The target is the bacterial UPF0235 protein AUJ75_04355.

Target sequence: MNVTVDVRPRASRVKVVKNADDSLKVYLTKPAVDGEANRQLISVLADYYDVARSAVDIVRGQSSKKKLIKIERNK

Starting nanobody, numbered sequentially along the chain: EVQLVESGGGLVQAGGSLRLSCAASGFTVSSYQNYWYRQAPGKEREWVAAILIGGLTFYADSVKGRFTISRDNSKNTVYLQMNSLKPEDTAVYYCNVDSGDPSLGDLEYWGQGTQVTVSS

In silico complex, binder last:
């Protein structure tokens, strides 16, 4: 499945917020430097969807706050 | 109705340990994002630790390696194990939950707090 994520780096705490359209706003404590925020995002999304980190892929927006994420799930 | 009740605070010497408990009623702790905060006299309330819905944990730099957040779903309770306590850890400790879902009102709940005092 695909999900749109709006990333907020350098937040005071980690938080996941689900919007009405099932997109996510994700607050991360790491800065958007050297892929730190992206690595934290993958961990947070894997936790949220109860999947392995390898099942989470940033399909689009690697360097953007708005990202398209692919989540692999068993049928 | 949602209730959060903290316990386990007290007076302890530097280097000591305490375990705080946050007993929840009216909701299931594992369905929410759970947090510990603290507030020392004259300071702003600060985030200390988080445990997310799937069990992933995060810590503020000031407590990393010394504090451990956990939960026991059978008791519907979140814990904060505090080791190697320092006088600067003296504060009122609060547990906090957040639904993260605006369609449910995106409500935030706080306990009344428990005092931790670390003497030098």
């Amino acid at each position: 499945m695909n999900v749109t994520v709006d990333v907020r780096p350098r937040a005071s705490r980690v938080k996941v917020v689900k919007n009405a359209d099932d997109s996510l706003k994700v607050y991360l404590t790491k800065p958007a430097v050297d892929g730190e925020a992206n690595r934290q995002l993958i961990s947070v999304l894997a936790d949220y969807y109860d999947v392995a980190r390898s099942a989470v892929d940033i399909v689009r927006g690697q360097s953007s706050k708005k990202k398209l994420i692919k989540i692999e799930r068993n049928k | 109705e949602v209730q959060l009740v903290e316990s386990g605070g007290g007076l302890v010497q530097a280097g000591g340990s305490l375990r705080l408990s946050c007993a929840a009623s009216g909701f299931t702790v594992s369905s929410y994002q759970n947090y510990w905060y603290r507030q020392a006299p004259g300071k702003e309330r600060e985030w200390v630790a988080a445990i997310l819905i799937g069990g992933l944990t995060f810590y503020a730099d000031s407590v990393k390696g010394r504090f451990t957040i956990s939960r026991d779903n059978s008791k519907n309770t979140v814990y904060l194990q505090m080791n190697s306590l320092k006088p600067e850890d003296t504060a009122v400790y609060y547990c906090n939950v957040d639904s993260g879902d605006p369609s449910l009102g995106d409500l935030e709940y706080w306990g009344q707090g428990t005092q931790v005092t670390v003497s030098s």

All structures and binding outcomes here are computed rather than measured.

## Variant 1: Tyr35

The binder's tyrosine 35, in CDR1, goes to aspartate. The tyrosine rests against target Arg13 and hydrogen-bonds to the Val14 backbone. The complex is predicted to be about equally stable, so the starting design remains the current lead.

Asp35 only grazes Val14, but the binder's Gln33 leaves target Lys15 and Val16 to bond with the Val14 backbone, which may compensate.

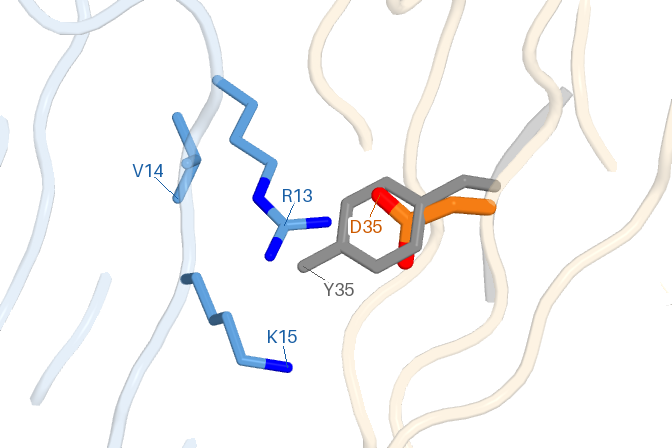
Tyrosine 35 (gray) to aspartate (orange), with target Arg13, Val14 and Lys15 (blue). These views use one predicted model apiece and draw its polar contacts as dashes; the text follows the consensus of the predictions, so the two can differ.

## Variant 2: Asn96

Asparagine 96, a CDR3 residue that hydrogen-bonds to target Arg13, becomes phenylalanine. Given this substitution, the binder is expected to bind far worse.

No reliable pose emerges. A bulky ring cannot replace that hydrogen bond and may crowd the arginine.

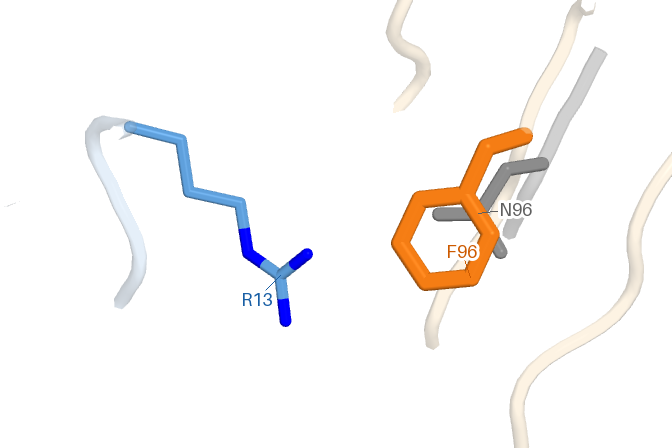
Asparagine 96 to phenylalanine, beside target Arg13.

## Variant 3: Tyr35

Tyrosine 35, which contacts target Arg13 and Val14, now goes to glutamate. The complex is predicted to form much less readily.

The binder's placement is uncertain, so the contacts cannot explain why glutamate fares so differently from aspartate.

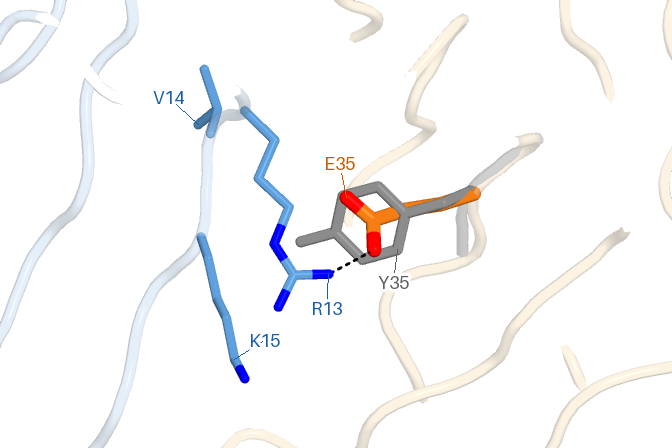
Tyrosine 35 to glutamate, with target Arg13, Val14 and Lys15.

## Variant 4: Gln33

In CDR1, glutamine 33 becomes methionine. The glutamine lies along target Lys15 and Val16 and hydrogen-bonds to the Val16 backbone. Predicted recognition of the target is far poorer.

There is no trustworthy pose. Methionine has similar reach but no amide, suggesting that the hydrogen bond matters.

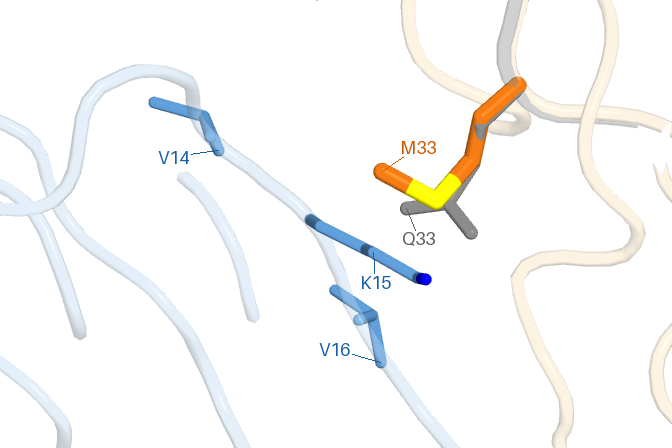
Glutamine 33 to methionine, overlaid on the earlier pose, with target Val14, Lys15 and Val16.

## Variant 5: Gln33 and Pro102

This variant combines glutamine 33 to isoleucine with proline 102 to tyrosine. Gln33 meets target Lys15 and Val16, while Pro102 in CDR3 touches Val17. Against the current lead, the pair is predicted to make a much poorer binder.

The binding mode is unresolved. Losing the amide could suffice, but the two effects cannot be separated.

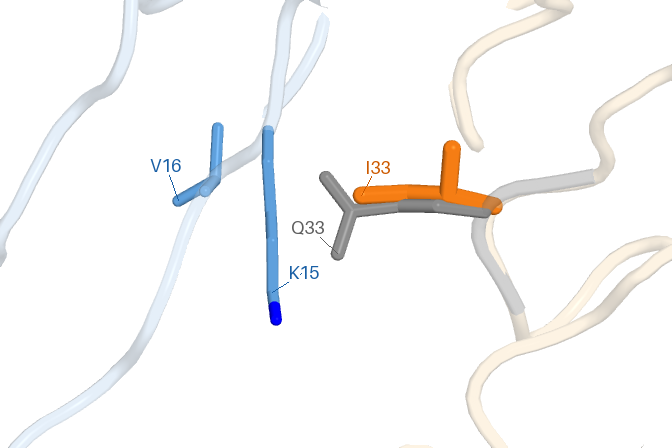
Glutamine 33 to isoleucine, overlaid on the earlier pose, with target Lys15 and Val16.

## Variant 6: Gln33 and Glu108

Glutamine 33 to tyrosine comes with glutamate 108 to aspartate. Gln33 bonds to target Val16, and Glu108 in CDR3 forms a salt bridge with Arg13. The predicted outcome is a large loss of affinity.

No dependable pose results. The ring may fit poorly, or the shorter acid may fall short of Arg13.

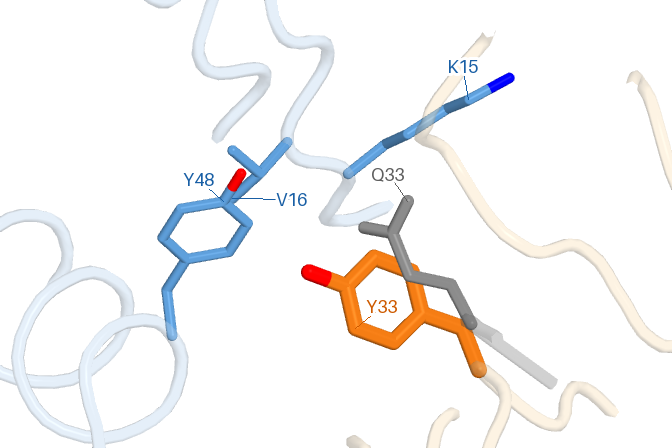
Glutamine 33 to tyrosine, with target Lys15, Val16 and Tyr48.

## Variant 7: Leu52 and Gly100

Leucine 52 becomes valine, and glycine 100 becomes aspartate. Leu52 in CDR2 sits against target Val14 and Val44, while Gly100 in CDR3 makes a backbone-to-backbone hydrogen bond with Lys18. The modelled complex is far less stable.

The pose is uncertain. Valine may underfill the hydrophobic patch, or the new charge may be unwelcome near the target's strand.

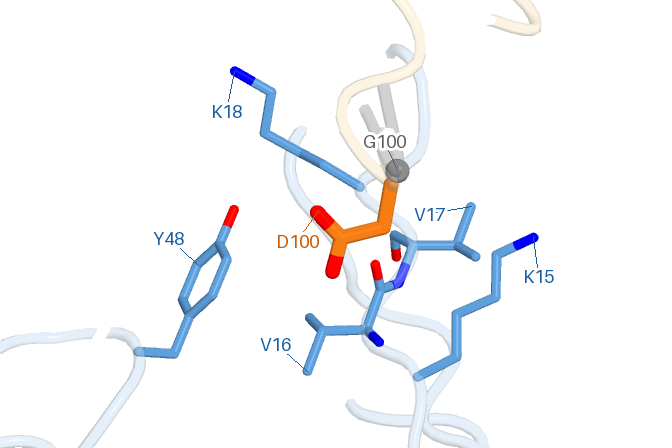
Glycine 100 to aspartate, overlaid on the earlier pose, with target Lys15 through Lys18 and Tyr48.

## Variant 8: Ile53

The binder's isoleucine 53, in CDR2, only brushes target Asp47 and is changed to arginine. With this substitution, the binder is predicted to bind better, and the variant becomes the current lead.

Arg53 lies against target Tyr48. Its longer side chain probably helps by reaching helix surface that isoleucine leaves unused.

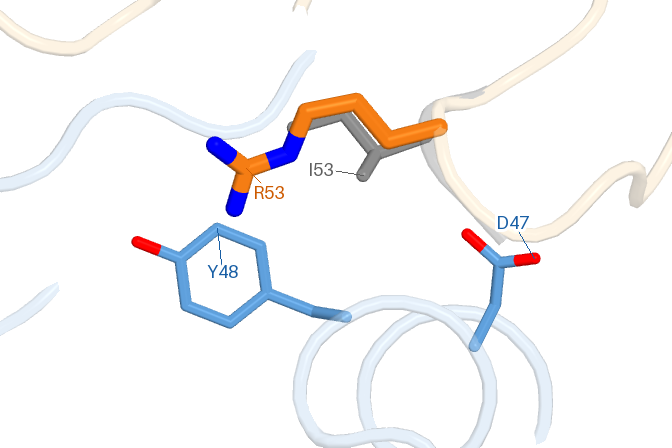
Isoleucine 53 to arginine, with target Asp47 and Tyr48.

## Variant 9: Leu56 and Gly100

Leucine 56 to glutamine is paired with glycine 100 to asparagine. Leu56 in CDR2 covers target Ser43, Val44 and Asp47, and its backbone bonds to Asp47. Gly100 pairs with the Lys18 backbone. The complex is expected to form far less readily.

No convincing pose appears. A polar amide may suit the helix face less well than leucine, though Asn100 could also be responsible.

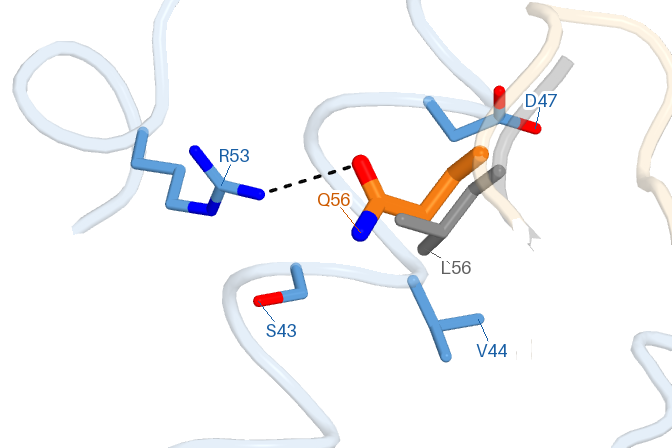
Leucine 56 to glutamine, with target Ser43, Val44 and Asp47.

## Variant 10: Tyr35 and Glu108

Tyrosine 35 goes to tryptophan and glutamate 108 to glycine. Both original residues engage target Arg13, and Tyr35 also bonds to Val14. Computed recognition is much poorer.

The binder cannot be placed reliably. Removing both the hydroxyl and the salt bridge plausibly disrupts the site around Arg13.

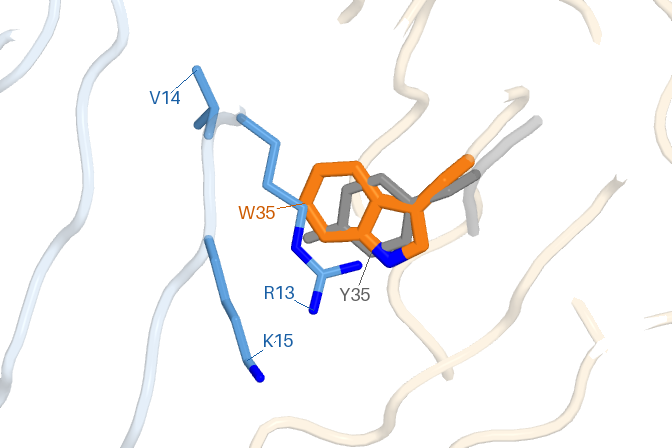
Tyrosine 35 to tryptophan, with target Arg13, Val14 and Lys15.

## Variant 11: Gln33 and Phe58

Here glutamine 33 becomes glutamate and phenylalanine 58 becomes isoleucine. Gln33 bonds to target Val16, and Phe58 in CDR2 touches Val14, Gln40 and Val44. The binder is predicted to be far poorer than the current lead.

The pose is again doubtful. Glutamate keeps glutamine's shape but cannot donate a hydrogen bond, which may matter, although Ile58 is not tested alone.

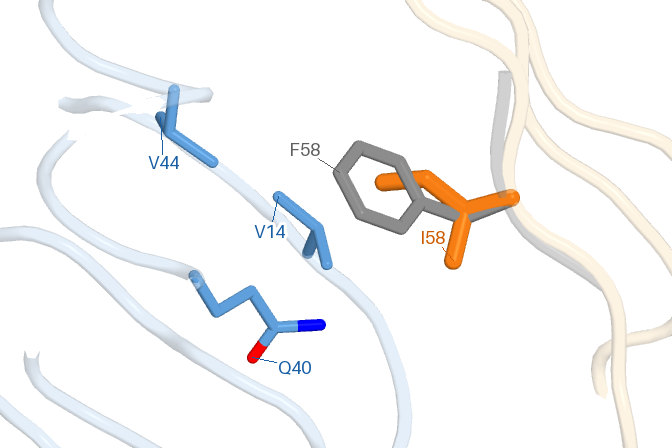
Phenylalanine 58 to isoleucine, overlaid on the earlier pose, with target Val14, Gln40 and Val44.

## Variant 12: Gly100 and Pro102

Glycine 100 to tyrosine accompanies proline 102 to aspartate. In the current lead, Gly100 bonds to the backbone of target Lys18, which Pro102 scarcely contacts. The prediction is a gain of affinity, and both substitutions carry forward.

Tyr100 keeps the backbone bond and sets its ring against target Val16 and Tyr48. Asp102 touches Val17 and makes its own backbone bond with Lys18, plausibly helped by the NH that proline lacks. Either or both could explain the gain.

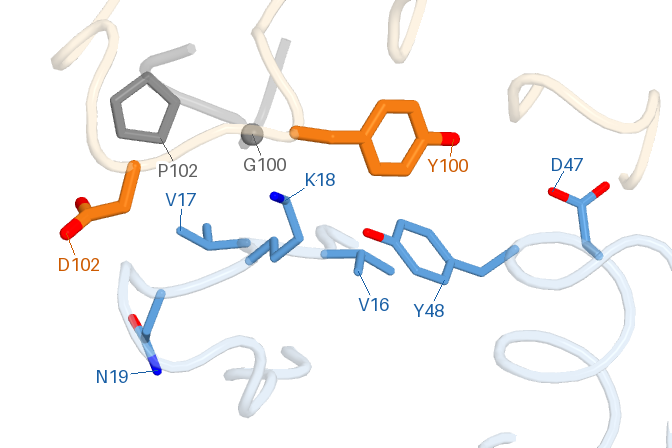
Glycine 100 to tyrosine and proline 102 to aspartate, with target Val16 through Asn19, Asp47 and Tyr48.

## Variant 13: Gln33 and Phe58

Glutamine 33 and phenylalanine 58 both go to leucine. Gln33 contacts target Lys15 and Val16, and Phe58 spans Val14, Gln40 and Val44. The complex is predicted to be much less stable.

Leu33 retains only Lys15, and Leu58 only Val14. The lost Val16 hydrogen bond is a reasonable suspect, given the other results at position 33.

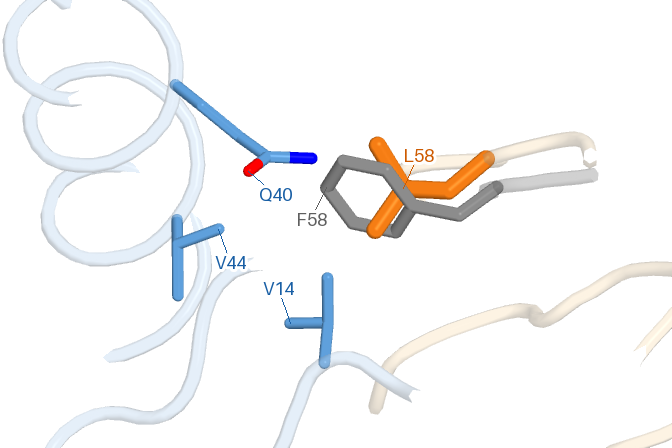
Phenylalanine 58 to leucine, with target Val14, Gln40 and Val44.

## Variant 14: Tyr35

Tyrosine 35 to aspartate returns on the current lead, where the tyrosine still contacts target Arg13 and Val14. This binder is expected to bind far worse.

Asp35 forms a salt bridge with Arg13, and the binder's Gln33 again leaves Lys15 and Val16 for the Val14 backbone. The contacts do not explain why a similar shift is tolerated in variant 1, but the effect evidently depends on the rest of the binder.

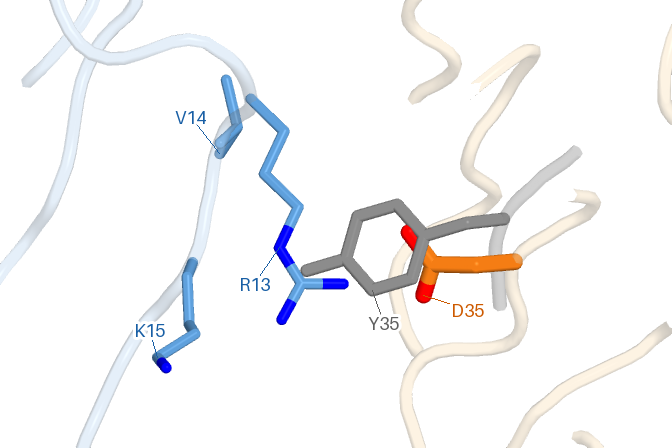
Tyrosine 35 to aspartate, with target Arg13, Val14 and Lys15.

## Variant 15: Tyr100

Tyrosine 100, which touches target Val16 and Tyr48 and bonds to the Lys18 backbone, becomes valine. The modelled complex forms much less readily.

Val100 keeps the backbone bond but loses both ring contacts, probably because it is too short.

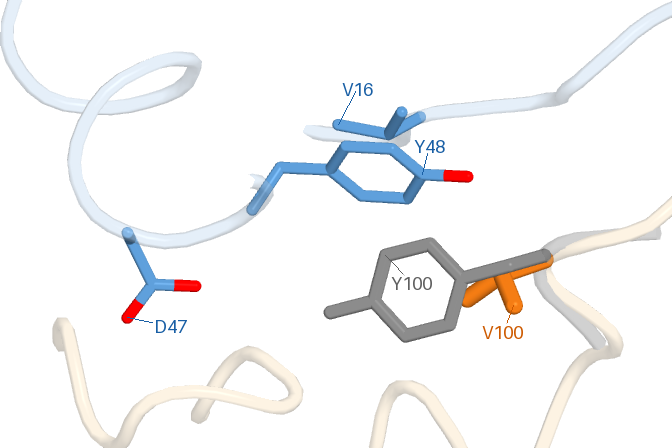
Tyrosine 100 to valine, with target Val16, Asp47 and Tyr48.

## Variant 16: Tyr100

Tyrosine 100 goes to leucine, replacing the ring between target Val16 and Tyr48. Recognition is predicted to be far poorer.

Leu100 keeps the Lys18 bond and reaches Tyr48 but misses Val16. Hydrophobicity alone seems insufficient, and the ring's shape may count.

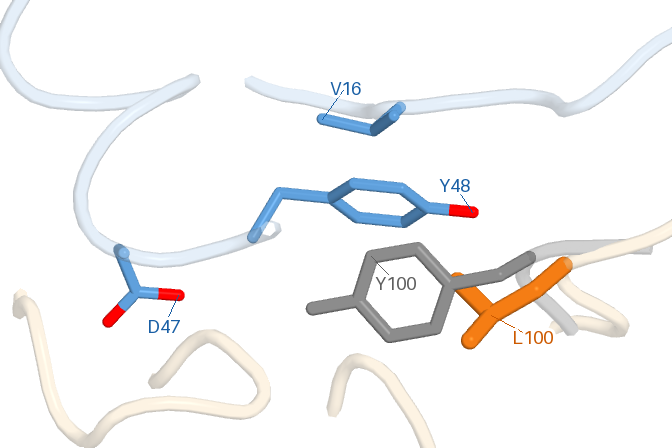
Tyrosine 100 to leucine, with target Val16, Asp47 and Tyr48.

## Variant 17: Phe58 and Asp98

Phenylalanine 58 and aspartate 98 each become leucine. Phe58 touches target Val14, Gln40 and Val44, while Asp98 in CDR3 forms salt bridges with Arg13 and Lys15. The result is predicted to be a better binder and becomes the current lead.

Leu58 touches only Val14, Leu98 lies along Lys15, and the binder's Leu52 loses target Val44. These contacts do not readily explain the gain. Leucine may suit the lysine's hydrocarbon stem, but neither substitution is isolated. Leu58 is at least tolerated, which points further toward Leu33 as the problem in variant 13.

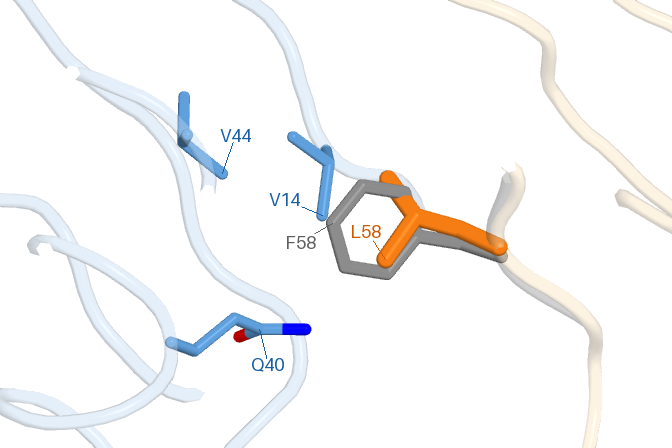
Phenylalanine 58 to leucine, with target Val14, Gln40 and Val44.

## Variant 18: Tyr100

Tyrosine 100 reverts to glycine, removing the ring from target Val16 and Tyr48. The predicted outcome is a loss of affinity, so Tyr100 stays.

The Lys18 backbone bond survives, but the binder's Gln33 loses its contact with target Lys15, and Asp102 loses Val17. The ring thus appears to contribute in its own right and may steady its neighbors. The drop is milder than with valine or leucine, though those are tested on an earlier lead.

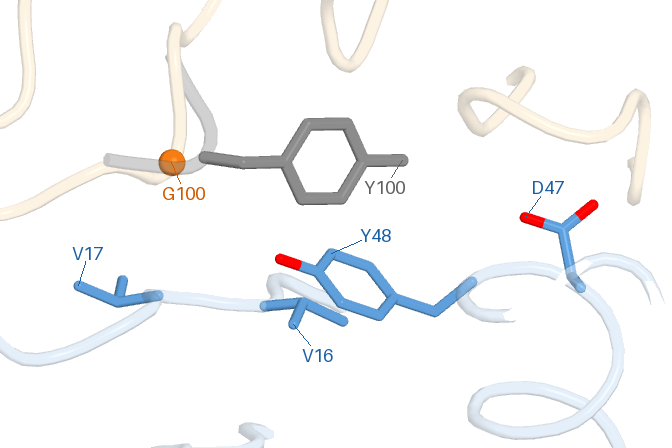
Tyrosine 100 to glycine, with target Val16, Val17, Asp47 and Tyr48.

## The final design and what the target wants

The best design is variant 17, which carries Arg53, Leu58, Leu98, Tyr100 and Asp102. Its interface is modelled with confidence, and it is predicted to bind far better than the start.

Final sequence: EVQLVESGGGLVQAGGSLRLSCAASGFTVSSYQNYWYRQAPGKEREWVAAILRGGLTLYADSVKGRFTISRDNSKNTVYLQMNSLKPEDTAVYYCNVLSYDDSLGDLEYWGQGTQVTVSS

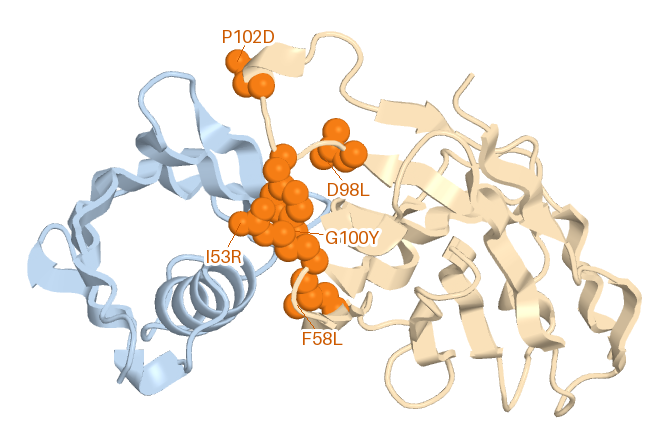
The final complex, with the target pale blue, the binder pale orange and the substituted side chains as orange spheres.

The predictions favor surrounding target Arg13 with aromatic and polar partners: the binder's Tyr35, Tyr37, Trp47, Asn96 and Glu108. Along the target's strand, they favor Gln33 for its bond to Val16, a tyrosine at 100 spanning Val16 and Tyr48, and backbone bonds from positions 100 and 102 to Lys18. On the target's helix, they favor a long arginine at 53 against Tyr48 and retain the hydrophobic Leu56, with the backbone of binder residues 54 to 56 bonding to Asp47. Leucines at 58 and 98 work as a pair, against target Val14 and Lys15.

The predictions argue against replacing Gln33 or Tyr35, putting a bulky ring at 96, or shrinking Tyr100. Nor do they reward simply matching this basic surface with acids: the salt bridge from Asp35 accompanies a large predicted loss, while the best design does without those from Asp98.